The target is a SWIM-type domain-containing protein from Halobacteria.

Target sequence: MSSESIQPDVEPRTVRAATEHMTVIEEAPALFSVTTQSGSEYTVDLREGVCSCHDYRNREPEGGCKHLRRTRMEVGQVDVETLTAELERTASELEMSAEQLEQKAQNFNEEASSLEAAIDRLQEVAR

Starting binder: SEFERLKRELKRFVERVLSGGSRESPEEVKREMYRILKKLMAVEKEFEEEGEDEDAEEADRIINQGLRARMMQSYDPEGHRRELRRLLRML

Backbone model:
Amino acid sequence: MSSESIQPDVEPRTVRAATEHMTVIEEAPALFSVTTQSGSEYTVDLREGVCSCHDYRNREPEGGCKHLRRTRMEVGQVDVETLTAELERTASELEMSAEQLEQKAQNFNEEASSLEAAIDRLQEVAR
Amino acid sequence: SEFERLKRELKRFVERVLSGGSRESPEEVKREMYRILKKLMAVEKEFEEEGEDEDAEEADRIINQGLRARMMQSYDPEGHRRELRRLLRML
């Protein structure tokens, strides 16, 4: 099961930290403002490893909330090889799922077309 | 309501800190601030469980600003005072 290049679980907070739009601005050494797409502003203290956001206050998740994780990425405090591998695997899984959904949609369209043709033939016979 | 009582308690605390009427150390100020904020966090959680979304959002904004002020204290005394004044405007 274990592999050096494969992570068994992808932490959703890591994916959100990497992909969501966030603006990170240093307000003081190790203290950052993180503004999300919605315009909400949160404060991250990298020295203490804390954030003012609801997720951190209530869950104190191991490895931090998405704002903490994003801030660490921005300042270069992450293991880039491990993070890159995790994100590449996740991207591949999403691409595979997208291909499966496209094929399923195509199959539905083909089935619907076949039914329409069958209806046309039945209506011709009933003439 | 408990939420309104806690807002008044926080307001009085912040006003005391800004006026310079307390000789509390920076650590004592951070500890007392957090004590009040923890009570607000419990109230926020109750609002969330009850589906009181507007009150939960107000509590969240107050807690977030309070934590920002508290966190600034370790880095920038004038920034700390600025963030406390911003908090007062919310109370």
């Amino acid at each position: 099961m274990s592999s050096e290049s494969i992570q068994p679980d992808v932490e959703p907070r890591t994916v959100r930290a990497a992909t969501e739009h966030m603006t990170v601005i240093e307000e003081a050494p190790a203290l950052f403002s993180v503004t999300t797409q919605s315009g909400s502003e949160y404060t991250v203290d990298l020295r203490e490893g804390v954030c003012s956001c609801h997720d951190y206050r209530n869950r104190e998740p191991e490895g931090g909330c998405k704002h903490l994780r994003r801030t660490r990425m921005e300042v270069g405090q992450v293991d880039v090889e491990t993070l890159t591998a995790e994100l590449e695997r996740t991207a591949s899984e999403l691409e595979m799922s997208a291909e499966q959904l496209e094929q399923k949609a195509q199959n539905f369209n083909e089935e619907a077309s076949s039914l329409e043709a069958a209806i046309d033939r039945l209506q011709e016979v009933a003439r | 309501s408990e939420f309104e009582r806690l807002k008044r308690e926080l307001k009085r605390f912040v006003e005391r800190v800004l006026s310079g009427g307390s000789r509390e150390s920076p650590e004592e100020v951070k500890r007392e601030m957090y004590r009040i904020l923890k009570k607000l966090m419990a109230v926020e959680k109750e609002f969330e469980e009850e589906g009181e979304d507007e009150d939960a959002e107000e509590a969240d904004r107050i807690i977030n600003q309070g934590l920002r002020a508290r966190m600034m204290q370790s880095y920038d005394p004038e920034g700390h005072r600025r963030e406390l004044r911003r908090l007062l405007r919310m109370l």

The structures and binding effects described here may be plausible, but all are computed predictions and none has been measured.

The first mutant of the binder carries Met33Phe, Glu44Leu and Gln73Met. Only Glu44, on helix 2, has a steady contact, a salt bridge to the target's Arg57. Predicted affinity falls, and the starting design remains the parent sequence. Leu44 just grazes Arg57 and the other two make no lasting contact, so the lost charge pair is the likeliest cause.

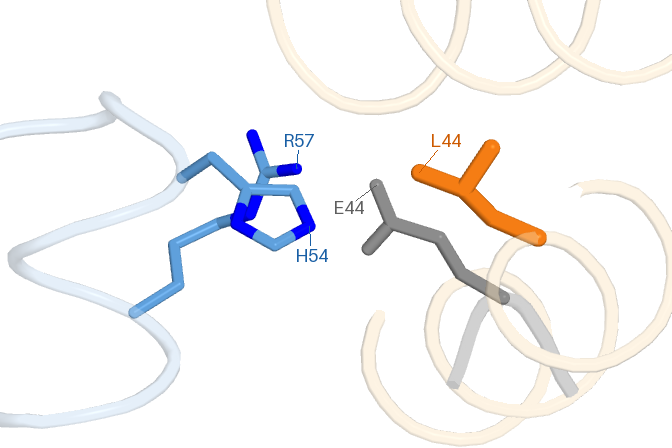
Glu44Leu beside the target's His54 and Arg57, with the old side chain gray, the new one orange and target residues blue. In every panel, a dashed line is a polar contact in that particular model; the text counts only contacts that most of the models share.

Asp60Glu, Arg68Phe and Tyr75Met all lie on helix 3. Asp60 pairs with the target's Arg57, Arg68 hydrogen-bonds to its Thr43, and Tyr75 lies against its Ala28, Pro29 and Leu31 while hydrogen-bonding to Asp45 and Arg47. The modelled interaction gets much weaker, with no reliable binding mode. Phenylalanine and methionine cannot supply those hydrogen bonds, which may contribute.

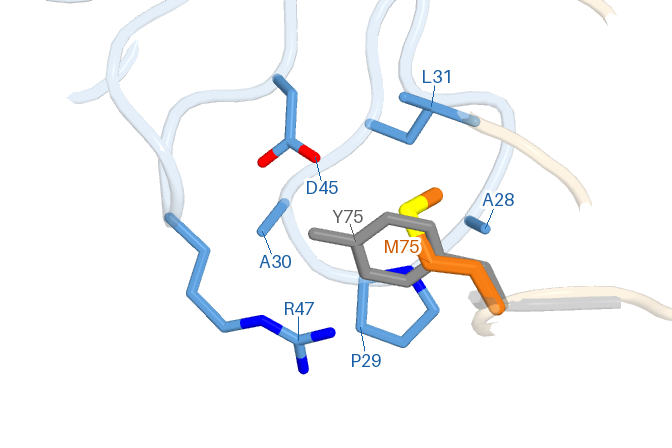
Tyr75Met overlaid on the parent pose, near the target's Leu31, Asp45 and Arg47.

Met33Phe returns alongside Lys38Arg, both at helix 2 positions without steady target contacts. Predicted affinity rises, and this mutant becomes the parent sequence. Neither new side chain engages the target, although the binder's Arg68 now also rests on target Glu41 and Tyr42, and its Met71 trades target Asp45 for Ser52. Any effect is presumably indirect and cannot be assigned to either replacement.

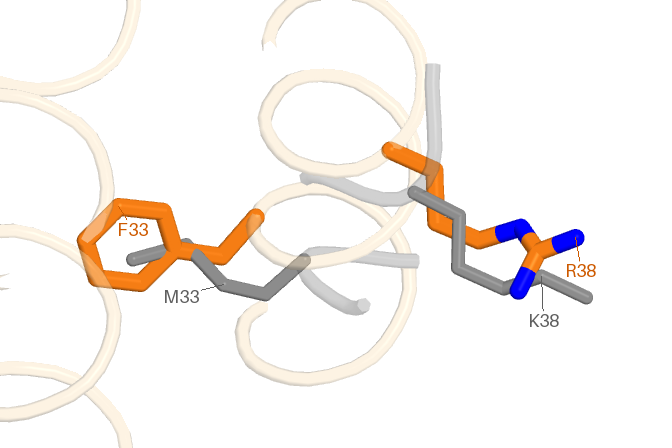
Met33Phe and Lys38Arg, with no target residue close enough to draw.

Next come Ile63Asp, Asn64Tyr and Arg86Tyr. On helix 3, Ile63 leans on the target's Arg57, while Asn64 touches its Tyr42 and hydrogen-bonds to Ser52 and the Glu41 backbone. Arg86, on helix 4, pairs with that same glutamate. Predicted affinity falls steeply, and the binder cannot be placed with confidence. Packing, hydrogen bonds and a salt bridge are disturbed together, so any could be responsible.

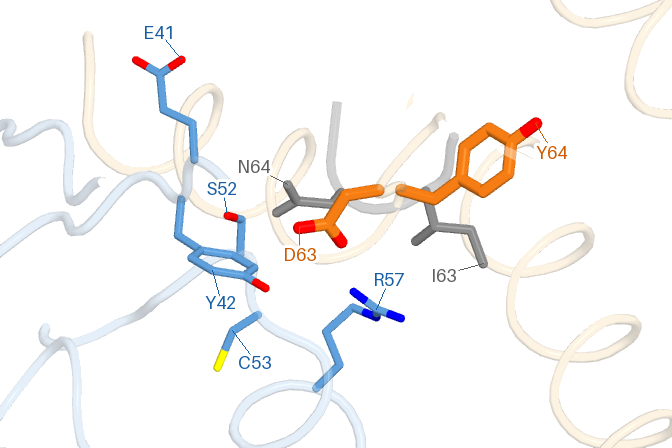
Asn64Tyr and Ile63Asp overlaid on the parent pose, near the target's Glu41, Tyr42, Ser52 and Arg57.

Ile63Gln and Tyr75Asp change the binder's contact with target Arg57 and the ring that covers target Ala28, Leu31, Asp45 and Arg47. The result is a far weaker modelled interaction and an uncertain pose. Both replacements give up nonpolar surface, and an aspartate beside the target's Asp45 may add repulsion.

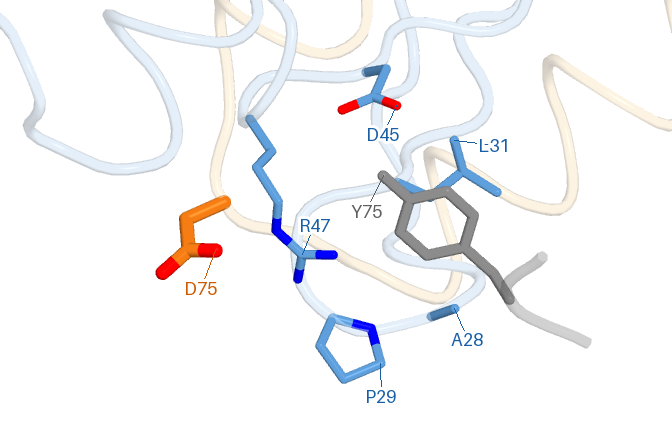
Tyr75Asp overlaid on the parent pose, near the target's Leu31, Asp45 and Arg47.

In the mutant with Lys45Phe, Arg70Tyr and Met71Phe, only Met71 starts with steady contacts, lying across the target's Thr43, Val44, Val50 and Ser52. Predicted affinity falls sharply. Phe71 exchanges Val44 for Cys51 on the target, while Phe45 and Tyr70 stay unengaged. The binder's Arg68 also leaves target Glu41 and Tyr42 and pairs with Glu27. A rigid ring may fit this strand surface less well than flexible methionine.

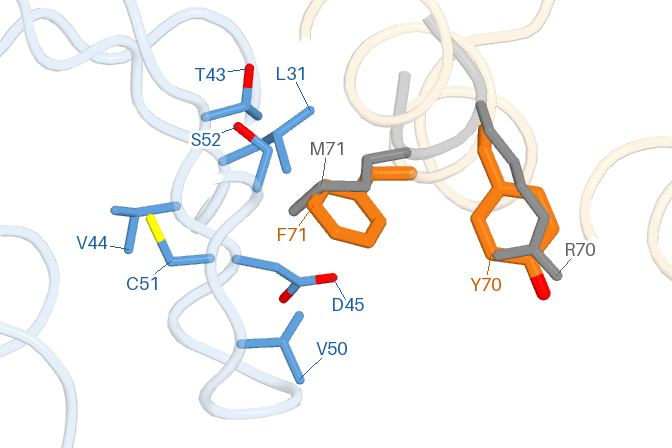
Met71Phe and Arg70Tyr near the target's Thr43, Val44, Val50, Cys51 and Ser52.

Asn64Tyr, Met71Leu and Tyr75Val span helix 3, where the original residues meet the target around Ser52, Val50 and Asp45, respectively. The modelled interaction weakens greatly, and no dependable pose emerges. Leucine remains hydrophobic but differs in shape from methionine, and valine lacks tyrosine's reach and hydroxyl; their effects cannot be separated from that of Tyr64.

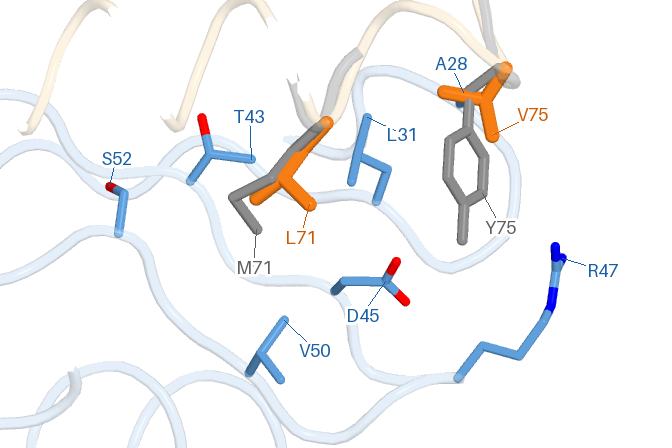
Tyr75Val and Met71Leu overlaid on the parent pose, near the target's Leu31, Asp45 and Val50.

Glu48Arg and Asp76Asn alter a helix 2 residue that hydrogen-bonds to the target's His54 and a loop residue that brushes its Glu27. Predicted affinity falls. Arg48 hardly reaches His54, Asn76 gains a hydrogen bond to the Glu27 backbone, and the binder's Tyr75 loses touch with target Ala28 and Arg47. Those losses apparently outweigh the gain, though either replacement could be the cause.

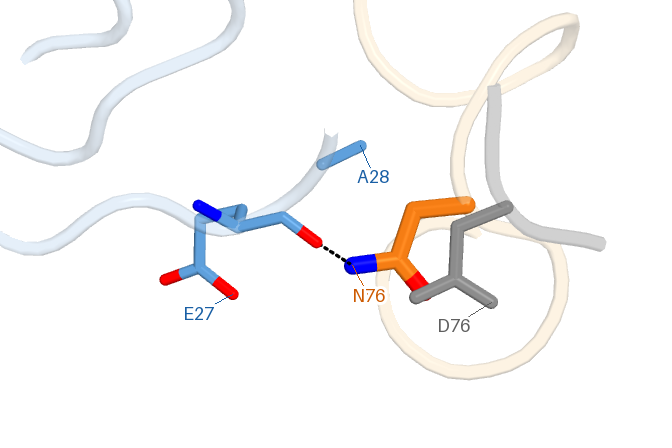
Asp76Asn beside the target's Glu27 and Ala28.

Lys45Gln, at a position with no steady contact, accompanies Asn64Tyr, which removes the amide bonded to the target's Ser52 and Glu41 backbone. The modelled interaction is much weaker, with the binder's placement unresolved. Tyr64 is the stronger suspect, since a bulky ring is unlikely to reproduce the close hydrogen bonds of a small amide.

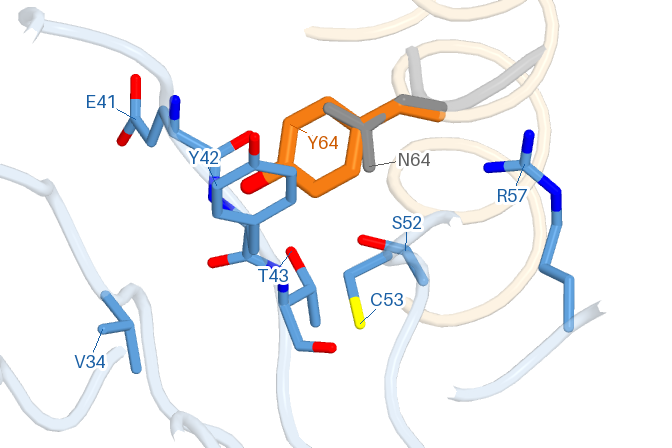
Asn64Tyr overlaid on the parent pose, near the target's Glu41, Tyr42 and Ser52.

Glu44Met, Glu48Ala and Arg86Gln replace the binder's partners for target Arg57, His54 and Glu41, respectively. There is a large fall in predicted affinity, and no trustworthy pose. Neutralizing all three probably removes too much of the charge complementarity that orients the binder.

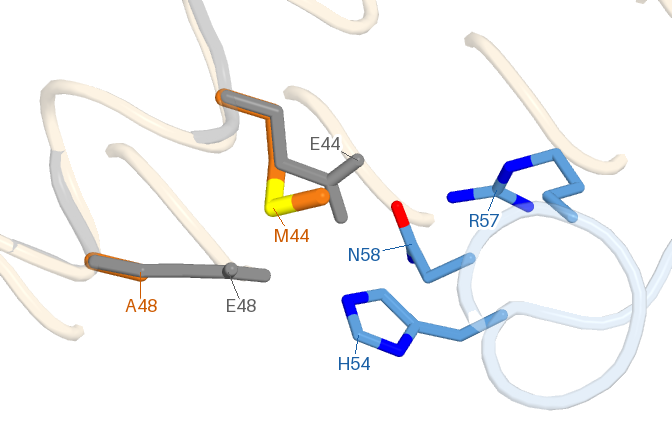
Glu44Met and Glu48Ala overlaid on the parent pose, near the target's His54, Arg57 and Asn58.

Asp60Asn is then combined with Arg86Gln. Asp60 rests against the target's His54 and pairs with its Arg57, while Arg86 pairs with its Glu41. Predicted affinity falls a long way, leaving the binding mode in doubt. Amides can still hydrogen-bond but cannot form salt bridges, which suggests that polarity alone is insufficient at one or both sites.

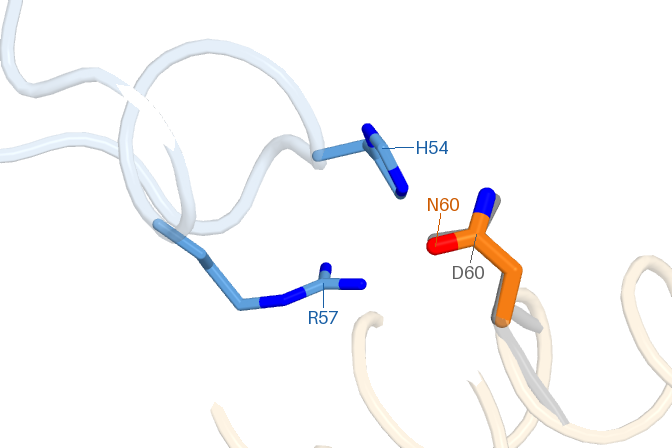
Asp60Asn overlaid on the parent pose, beside the target's His54 and Arg57.

Asp60Glu and Arg86Glu revisit those two salt bridges, together with Leu67His at a helix 3 position that sits against the target's Ser52. The modelled interaction becomes far weaker and has no convincing geometry. Glu86 would face a like charge in target Glu41, His67 makes a nonpolar contact polar, and Glu60 keeps its charge but may be too long.

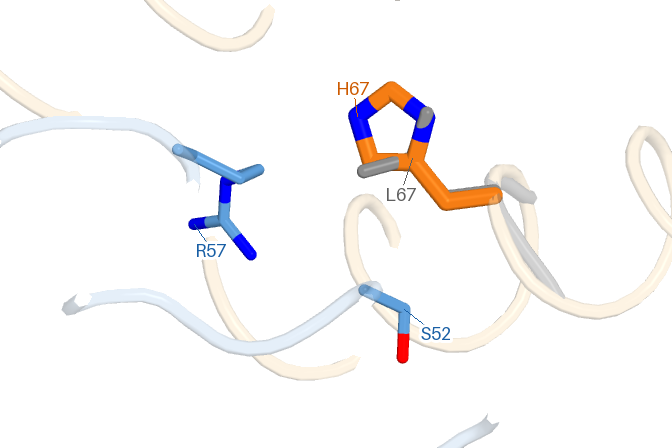
Leu67His overlaid on the parent pose, near the target's Ser52 and Arg57.

Met71Gln, Met72Ser and Tyr75Lys change the end of helix 3. Met71 covers the target's Val44 and Val50, Met72 its Glu27 and Leu31, and Tyr75 its Ala28 and Leu31. Predicted affinity falls heavily, and the model offers no firm pose. Polar and charged side chains are probably poor partners for this partly hydrophobic patch.

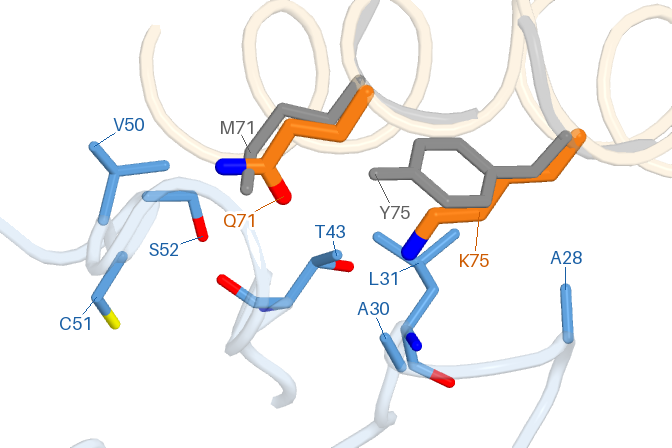
Met71Gln and Tyr75Lys overlaid on the parent pose, near the target's Ala28, Leu31 and Val50.

With Asp60Thr and Arg86His, the residues paired with the target's Arg57 and Glu41 change again. A much weaker modelled interaction follows, without a credible pose. Threonine has no charge, and histidine is shorter than arginine and mostly neutral, so neither is likely to preserve its salt bridge.

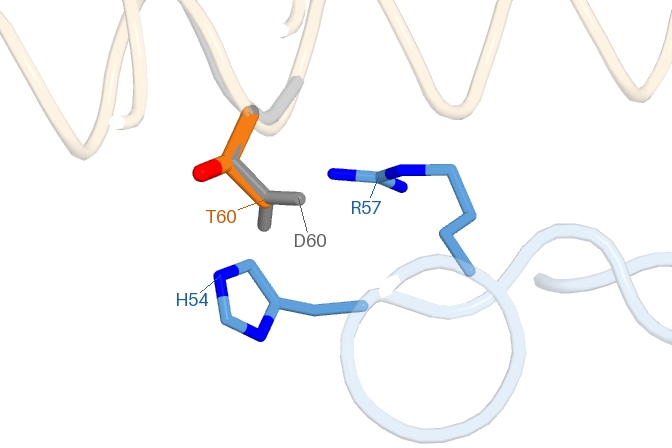
Asp60Thr overlaid on the parent pose, beside the target's His54 and Arg57.

Asp76Ser, His80Phe and Arg81Lys lie in the loop after helix 3 and on helix 4. Asp76 only skims the target's Glu27, and the others have no steady contact. The modelled interaction gets stronger, and all three replacements pass into the parent sequence. None of the new residues holds a target contact, and the binder's Tyr75 even loses its packing against target Arg47. Removing an acid near Glu27 might help, but Asp76Asn did that too in a mutant with lower predicted affinity, so the gain remains unexplained.

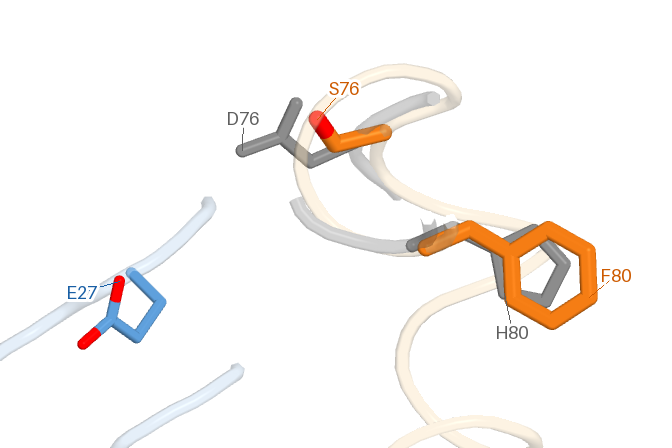
Asp76Ser and His80Phe, shown with the target's Glu27.

The following mutant has Asp60Ser, Arg68Ile and Met72Asp. Asp60 pairs with the target's Arg57, Arg68 stretches along its Glu41, Tyr42 and Thr43 with a salt bridge and a hydrogen bond, and Met72 touches its Glu27 and Leu31. Predicted affinity falls far below that of the new parent sequence, and the pose is unreliable. Ser60 and Ile68 cannot form the salt bridges, and Asp72 would put an acid beside Glu27.

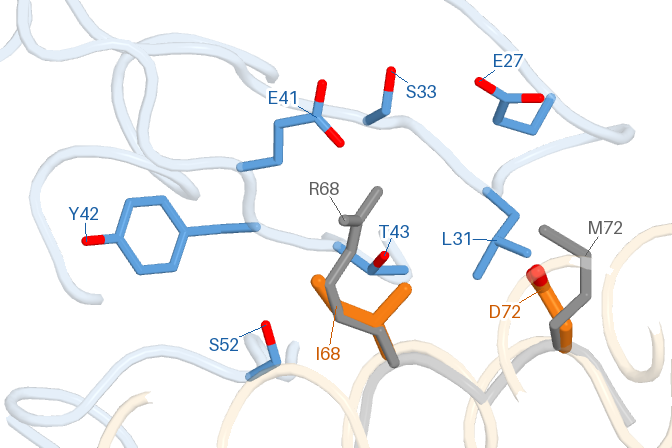
Arg68Ile and Met72Asp overlaid on the parent pose, near the target's Glu27, Leu31, Glu41 and Thr43.

Met41Trp and Asn64Ser affect a helix 2 residue lying against the target's Arg57 and the amide bonded to its Ser52 and Glu41 backbone. The modelled interaction gets very much weaker, with no secure placement. Tryptophan may crowd Arg57, while serine, like tyrosine before it, may be unable to match asparagine's hydrogen-bond geometry.

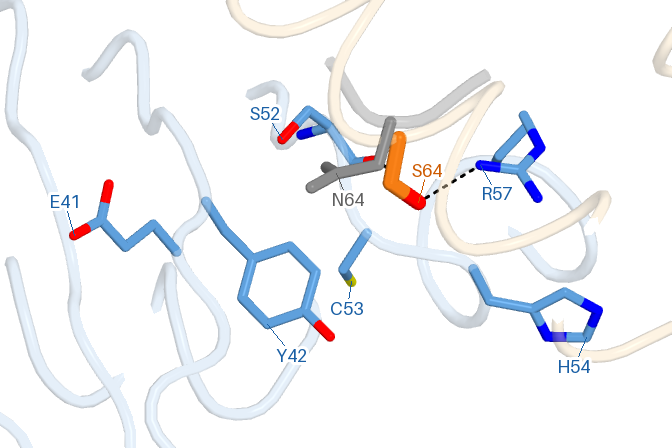
Asn64Ser near the target's Glu41, Tyr42 and Ser52.

Asp60Asn, Arg68Val and Met71Ile replace helix 3 residues that meet the target at Arg57, along Glu41 to Thr43, and around Val50. Predicted affinity falls steeply, and the binding mode is again uncertain. Besides the loss of two charges, the β-branched valine and isoleucine have less reach and may suit the helix less well.

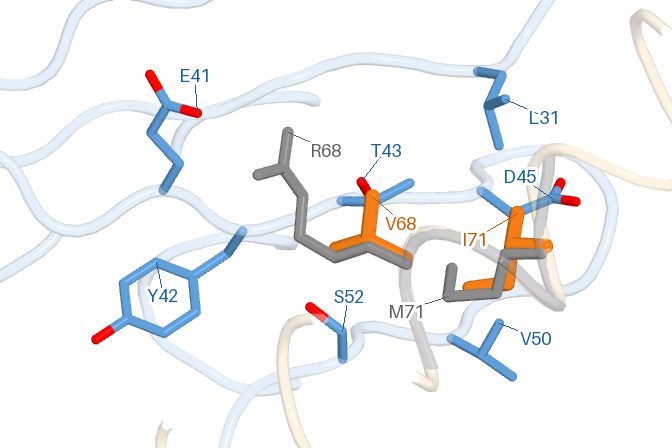
Met71Ile and Arg68Val overlaid on the parent pose, near the target's Glu41, Thr43 and Val50.

Met41Gln and Asp60Ser change two partners of the target's Arg57, while Tyr75Ile replaces the ring that touches its Ala28 and Leu31 and hydrogen-bonds to its Asp45. The modelled interaction is far weaker, and no pose is well supported. Arg57 would lose both a nonpolar neighbour and a counter-charge, and isoleucine cannot hydrogen-bond to Asp45.

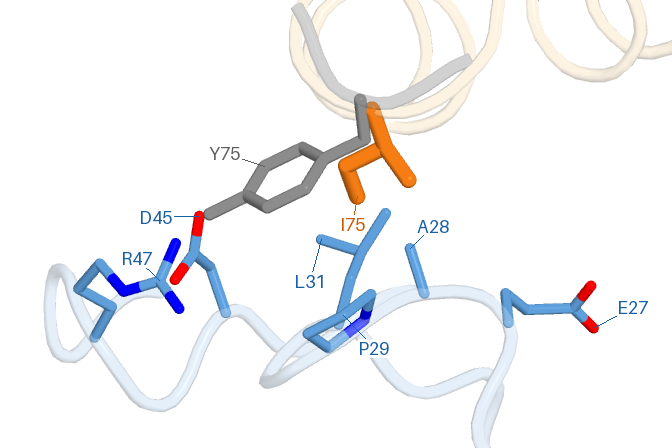
Tyr75Ile overlaid on the parent pose, near the target's Ala28, Leu31 and Asp45.

The best design overall carries Met33Phe, Lys38Arg, Asp76Ser, His80Phe and Arg81Lys. Its predicted affinity is far higher than at the start and its modelled interface is confident, although none of these five residues steadily contacts the target.

Final binder: SEFERLKRELKRFVERVLSGGSRESPEEVKREFYRILRKLMAVEKEFEEEGEDEDAEEADRIINQGLRARMMQSYSPEGFKRELRRLLRML

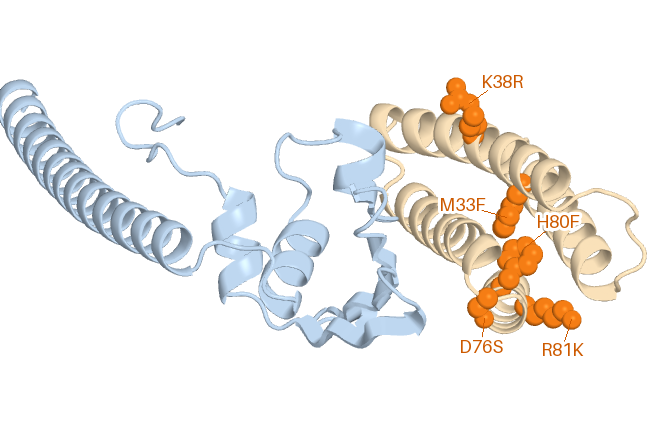
The final complex, with the target pale blue, the binder pale orange and side chains that differ from the start as orange spheres.

The predictions favor a binder that meets the target's helical His54 and Arg57 with acids, namely Glu44, Glu48 and Asp60, and flanks Arg57 with nonpolar Met41 and Ile63. Along the target's strands and the adjoining Ser52, they favor a compact amide at binder position 64, leucine at 67, flexible methionines at 71 and 72, and a tyrosine at 75 that both covers target Leu31 and hydrogen-bonds to Asp45. The target's acids are matched by arginines, with binder Arg68 and Arg86 at Glu41 and Arg82 at Glu27.

The changes to avoid, according to the models, are neutralizing or reversing these charges, resizing Asn64, and making the Met71 to Tyr75 patch more polar or differently shaped. Every mutant carried several replacements, so the evidence for any single position is an inference. The predicted gains come from keeping the contacting side chains and varying those around them.